The target is a von Hippel-Lindau disease tumour suppressor beta domain-containing protein from Alcaligenaceae.

Target sequence: MKRSLPVLPCEHEASLASIESHTPTEVTFLNDSDERVTVYWLGFDGNRVKYMDLAAGGSYRQQTYLSHPWVVAGANDRCLGLYLPRATRGVAVVGSPATR

Starting nanobody, numbered sequentially along the chain: QVQLVESGGGLVQAGGSLRLSCAASESIFSFLSMGWFRQAPGPEREFVATIIWDLDDTYYRNSVKGRFTISRDNAKNTVYLQMNNMKPEDTAVYYCAATPLVSPGVTSVEPYWGQGTQVTVSS

Folding the sequences together gives this model.
């Protein structure tokens, strides 16, 4: 329960980019929505880099760093939410946009 | 190849309880997550509950929080869904889903699904 990461609003994407970090961490992406999503790393230039296609009901572990934001996108690459890793392992829970 | 076997479905009166089980039949791999989805009349399965295996973290659809509890038995590679205070809107086919750990370099993840078990709540 306490490991779930806050979902940041998508309007923040344009202001976020990865910052070099020496603090490794891990995010588990959990797709509890009813649609397939794409998991993107926001690089040092703020551009999306694709890491995973994640079916509804799927999950995977992503090694990352503190201060490295991630974008989860749905149909037509529309941002569904943004996630910032924490120093401890966290869970990025993706839910249906219509049910939150 | 992983096969998921659901059991425990059936007919229950409103306010009653059921316990679903889902066991992996060939369980030589660690799972990252297991959970339950359901499909009522309509085109899409909806999320009910998920457990992250190694963290023992649980996540629930808001409409079932406080009524349903997901739990696991690590020795049996089995997940359970205890459904209490059931309502007619809980009527659905319940599907078990499981995601194994994936190898480095994998770029797409699909869960394994069970065959489904019918749950019917009469008023």

All structures and effects on binding described here are computed, not measured.

The first step makes three binder mutations: L32E, S108T and P111A. L32, in CDR1, rests against target S59, Y60 and R61. In CDR3, S108 only grazes the target, and P111 lies on target G57 and G58. The variant ranks higher and becomes the running best. E32 keeps the packing and adds salt bridges to target R61 and R89, T108 meets target D53, and A111 retains the G57 contact. Placing an acid beside two arginines plausibly helps, though the three mutations share the credit.

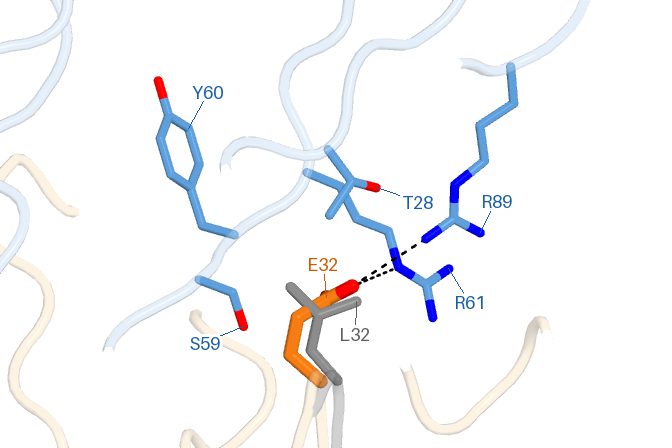
L32E beside target S59, R61 and R89, with the old side chain gray, the new one orange and target residues blue. Here and below, any dashes link polar atoms that lie close in one sampled model; only those that persist from model to model count as bonds in the text.

Next come S33D, Y59R and T108Q. Binder S33 hydrogen-bonds to target S59, Y59 in CDR2 covers target L30, V91 and V93, and T108 touches target D53. The combination is expected to reduce affinity sharply. No reliable binding arrangement emerges, perhaps because a charged arginine is a poor cover for three hydrophobic residues.

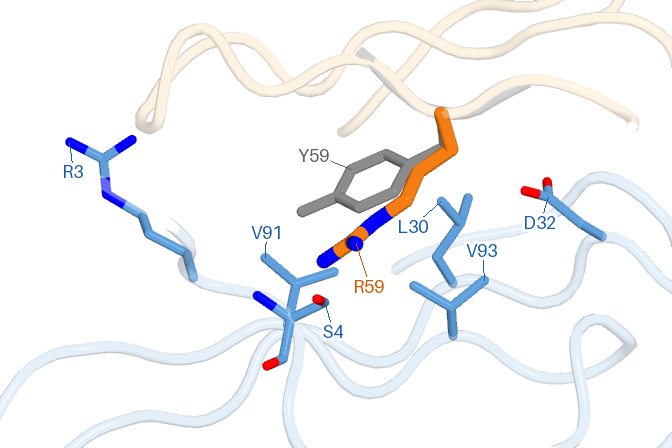
Y59R overlaid on the earlier pose, near target L30, V91 and V93.

Step three tries I52A, D57S and L101N. In CDR2, I52 leans on target L30 and D57 pairs with target R3, while L101 in CDR3 brushes target R61. This design ranks far lower, and its placement is uncertain. Giving up both hydrophobic bulk and a salt bridge may be too costly.

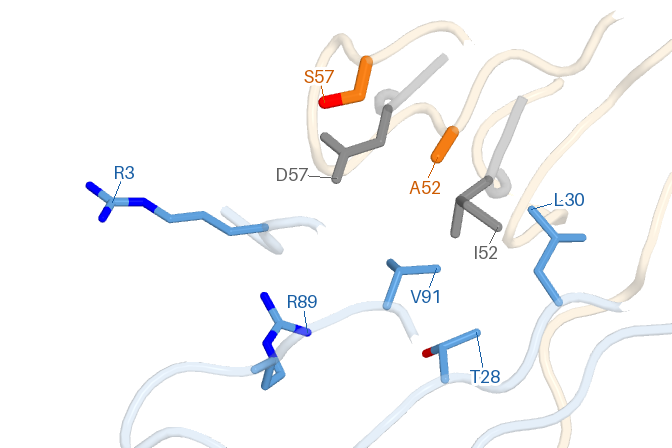
I52A and D57S near target R3 and L30.

E32R, D54F and D57S alter three binder acids. E32 and D54 both form salt bridges with target R61 and R89, and D57 forms one with target R3. Affinity is expected to fall steeply. There is no dependable model of the complex, but all three negative charges are gone and R32 would probably repel the target's arginines.

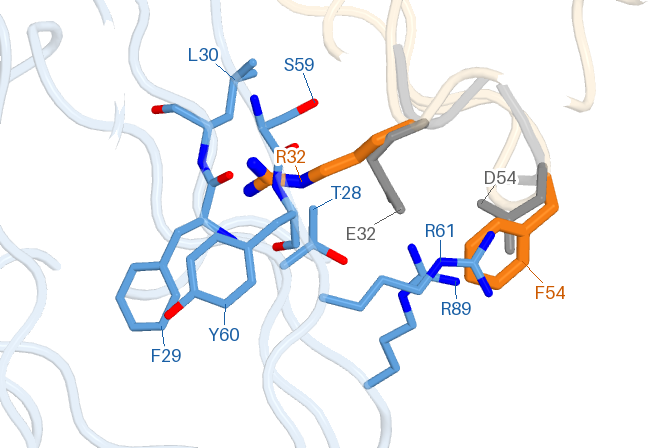
E32R and D54F overlaid on the earlier pose, near target R61 and R89.

The fifth step combines D54I, Y59P and L101I, changing the CDR2 partner of target R61 and R89, the ring over target L30, V91 and V93, and a marginal contact with R61. It ranks much lower. I54 packs against R61 without the salt bridges, P59 reaches only L30, and I101 makes no stable contact. Binder T50 also loses its hydrogen bond to target D32. The lost charge pairing and hydrophobic coverage are the likely costs.

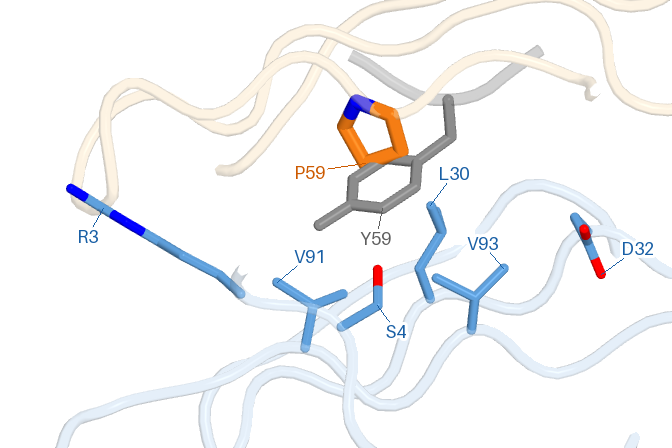
Y59P with target L30, V91 and V93.

T50K, V109I and E110Q follow. Binder T50 touches target L30 and hydrogen-bonds to target D32. In CDR3, V109 nestles against target M52, L54 and Y60, with backbone hydrogen bonds to D53 and A55, and E110 pairs with target R36. A large reduction in affinity is expected, and the binder finds no convincing position. Larger side chains may crowd positions 50 and 109, while glutamine cannot form the salt bridge.

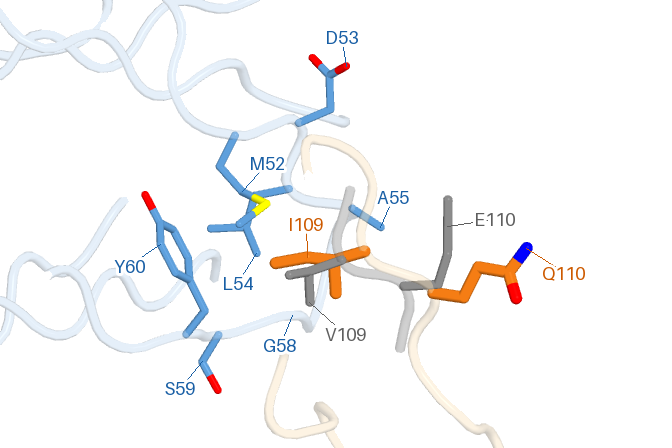
V109I and E110Q overlaid on the earlier pose, near target M52, L54 and Y60.

Step seven introduces S33V, D54W and V109D, where the old residues hydrogen-bond to target S59, pair with target R61 and R89, and pack against target M52, L54 and Y60, respectively. The result ranks far lower, with no trustworthy pose. Each swap looks mismatched: two polar partners become hydrophobic, and a charge faces a nonpolar patch.

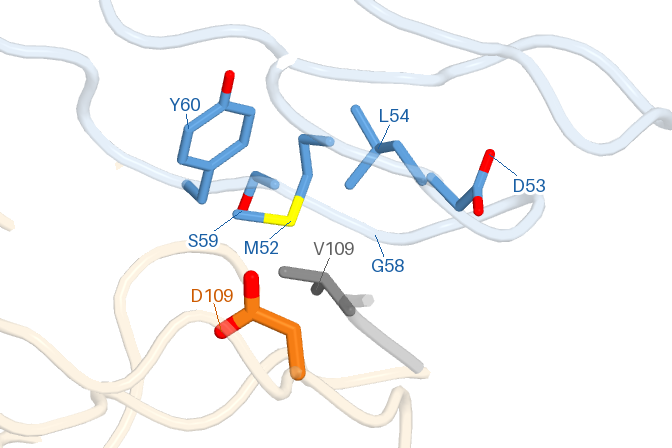
V109D overlaid on the earlier pose, near target M52, L54 and Y60.

Then come E32L, Y59T and T99S. E32 pairs with target R61 and R89, Y59 covers the patch around target V91, and T99 in CDR3 hydrogen-bonds to the backbone of target G57 and S59. Together they are expected to reduce affinity greatly. The pose is unresolved, but removing the acid and shrinking the tyrosine could each contribute.

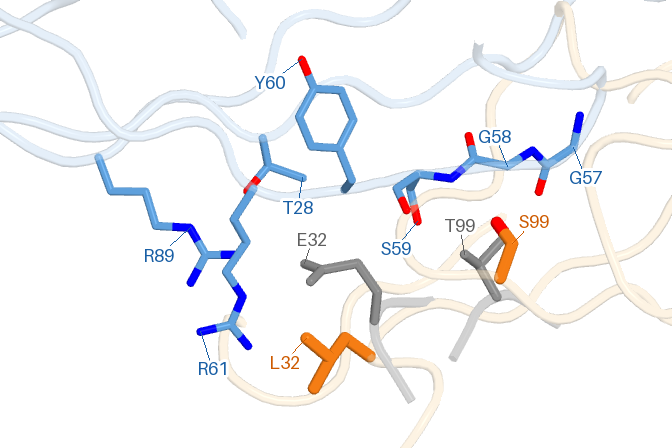
E32L and T99S overlaid on the earlier pose, near target G57, S59, R61 and R89.

T107Y, T108R and V109H rewrite a stretch of CDR3. T107 and V109 make backbone hydrogen bonds with target D53, T108 lies against it, and the valine side chain meets target M52, L54 and Y60. The variant ranks much lower and cannot be placed with confidence. Three bulkier residues may keep the two backbones from lining up.

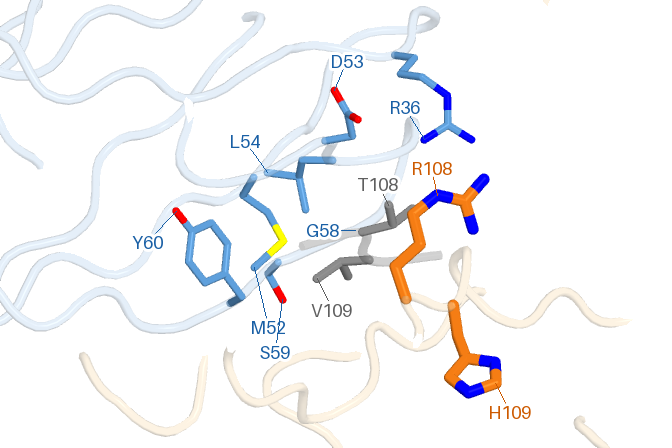
V109H and T108R overlaid on the earlier pose, near target R36, M52, D53 and L54.

Step ten pairs T99S with L101I. Binder T99 sits on target G58 and S59 and bonds to the backbone of G57 and S59, while L101 skims target R61. This pair is expected to enhance affinity, and both mutations join the running best. S99 keeps the G58 contact and the bond to S59, and I101 has no lasting target contact. With nothing gained, the contacts do not explain the improvement. Both mutations appeared separately in lower-ranking combinations, a reminder that a group's result does not judge each member.

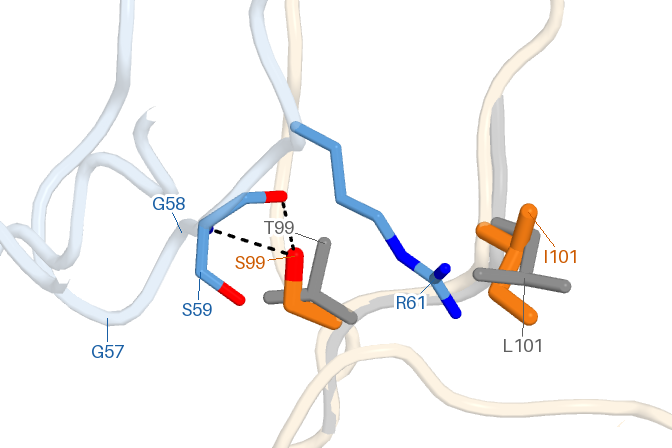
T99S and L101I near target G57, G58, S59 and R61.

E32D and S99N come next, altering the CDR1 acid that reaches target R61 and R89 and the serine bonded to the backbone of target S59. The design ranks far lower. Binder D32 hydrogen-bonds to target S59 and Y60 and still pairs with R61, but no longer with R89. N99 adds a bond to the target G57 backbone, while binder F37, I52 and A111 each lose a contact. Aspartate may be too short to serve both arginines.

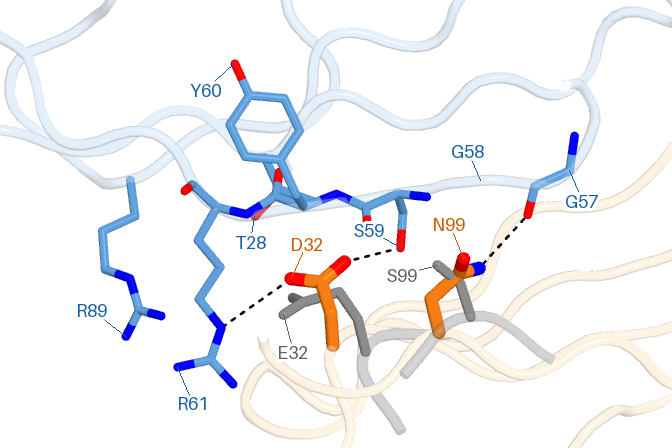
E32D and S99N near target G57, S59, R61 and R89.

Step twelve joins S99N to T108Y, replacing the serine on target G58 and S59 and the threonine on target D53. The variant is expected to reduce affinity. N99 again bonds to the target backbone at G57 and S59, and Y108 extends to target A55. However, the salt bridges from binder D57 to target R3 and from E110 to target R36 disappear, which may outweigh the added contacts. The fall is smaller than in the previous step, which shared S99N, hinting that E32D added to that loss.

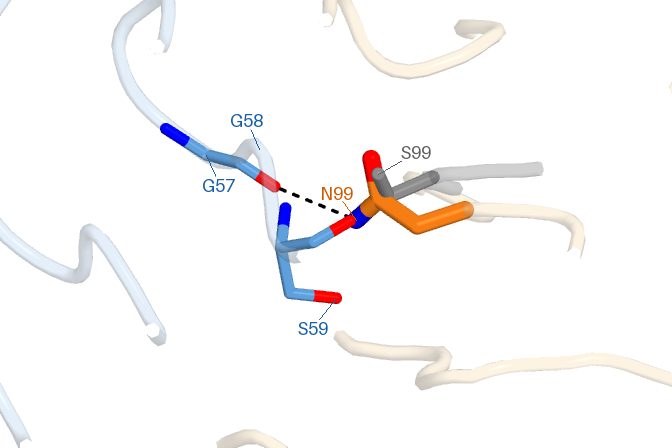
S99N beside target G57, G58 and S59.

Y59F and S99R change the tyrosine on target L30, V91 and V93 and the serine on target G58 and S59. They rank far lower, leaving the binding geometry in doubt. Phenylalanine keeps the ring, so a long arginine crowding the target backbone seems the likelier cause, though the missing hydroxyl could matter too.

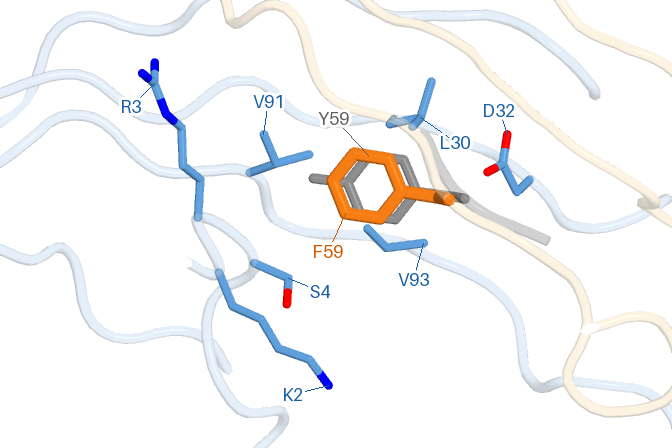
Y59F near target L30, V91 and V93.

Step fourteen makes E32Y, L55M and E110V. Binder E32 pairs with target R61 and R89, L55 in CDR2 rests on target R3 and R89, and E110 pairs with target R36. Expected affinity drops sharply, and no credible pose is found. The loss of two acids that partner arginines is a plausible explanation.

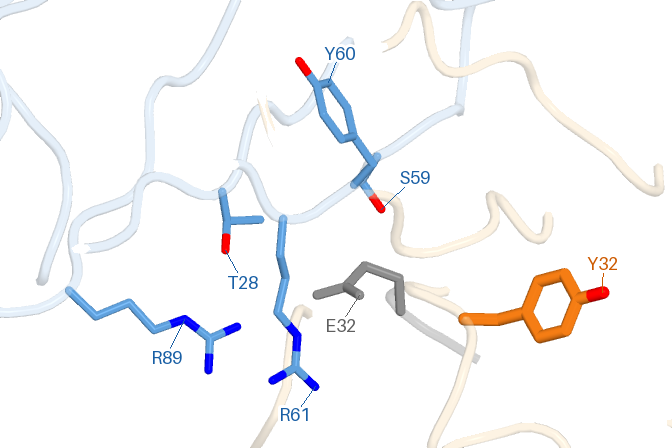
E32Y overlaid on the earlier pose, near target S59, R61 and R89.

L55E and T107I alter the leucine against target R3 and R89 and the threonine whose backbone bonds to target D53. This variant ranks much lower, without a well-defined complex. An acid near arginines sounds attractive, but leucine may be packing against their nonpolar stems, and the effect of T107I cannot be separated out.

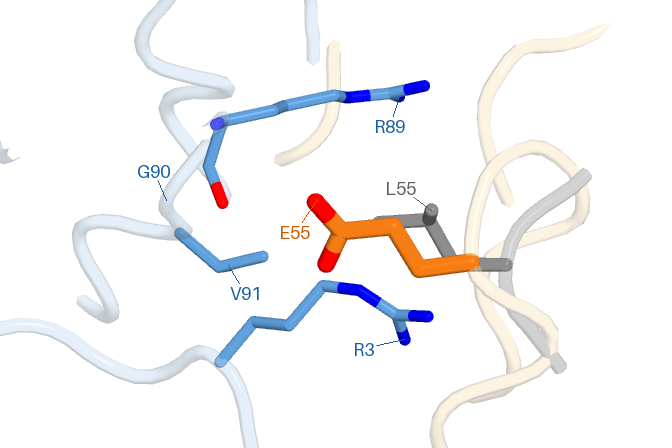
L55E overlaid on the earlier pose, near target R3 and R89.

Step sixteen tries T107R and A111L in CDR3, where T107 makes its backbone bond to target D53 and A111 touches target G57. The pair ranks lower. R107 preserves the backbone bond, L111 reaches target G58 as well, and binder F37 loses contact with target D32. These modest shifts offer no clear explanation.

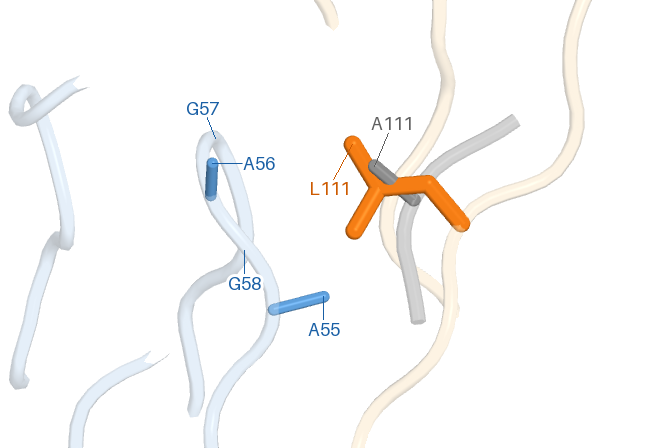
A111L beside target G57 and G58.

The best design overall comes from step ten and carries L32E, T99S, L101I, S108T and P111A. It ranks far higher than the starting nanobody, and its interface is predicted with confidence.

Final sequence: QVQLVESGGGLVQAGGSLRLSCAASESIFSFESMGWFRQAPGPEREFVATIIWDLDDTYYRNSVKGRFTISRDNAKNTVYLQMNNMKPEDTAVYYCAASPIVSPGVTTVEAYWGQGTQVTVSS

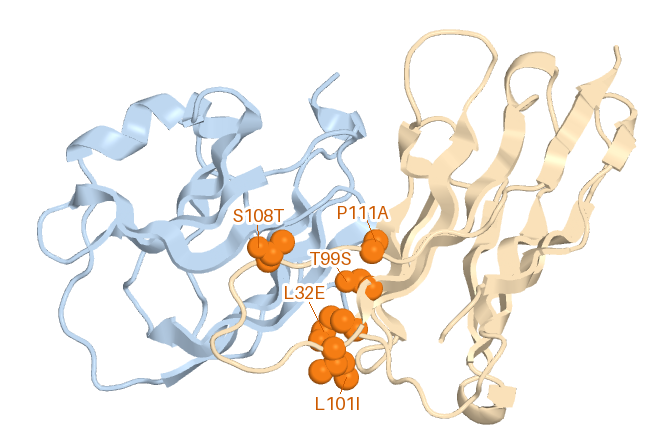
The final complex, with the target pale blue, the binder pale orange and the side chains that differ from the start as orange spheres.

The predictions favor a binder that meets this target's arginines with acids: E32 and D54 for R61 and R89, D57 for R3, and E110 for R36. At binder position 32, glutamate's reach appears to matter along with its charge. Nonpolar packing comes from binder I52 and the ring of Y59 over the target patch of L30, V91 and V93, from L55 against target R3 and R89, and from V109 against target M52, L54 and Y60. Small hydroxyl side chains suit binder positions 33 and 99, beside target S59, and position 50, beside target D32. Compact residues at binder 107, 108 and 111 accompany the backbone pairing of CDR3 with target D53 and A55.

The predictions argue against removing those acids, putting charge on the hydrophobic patches, shrinking binder Y59, or adding bulk where CDR3 lies close to the target backbone. Every step changed several residues, so these patterns are better supported than the verdict on any single mutation.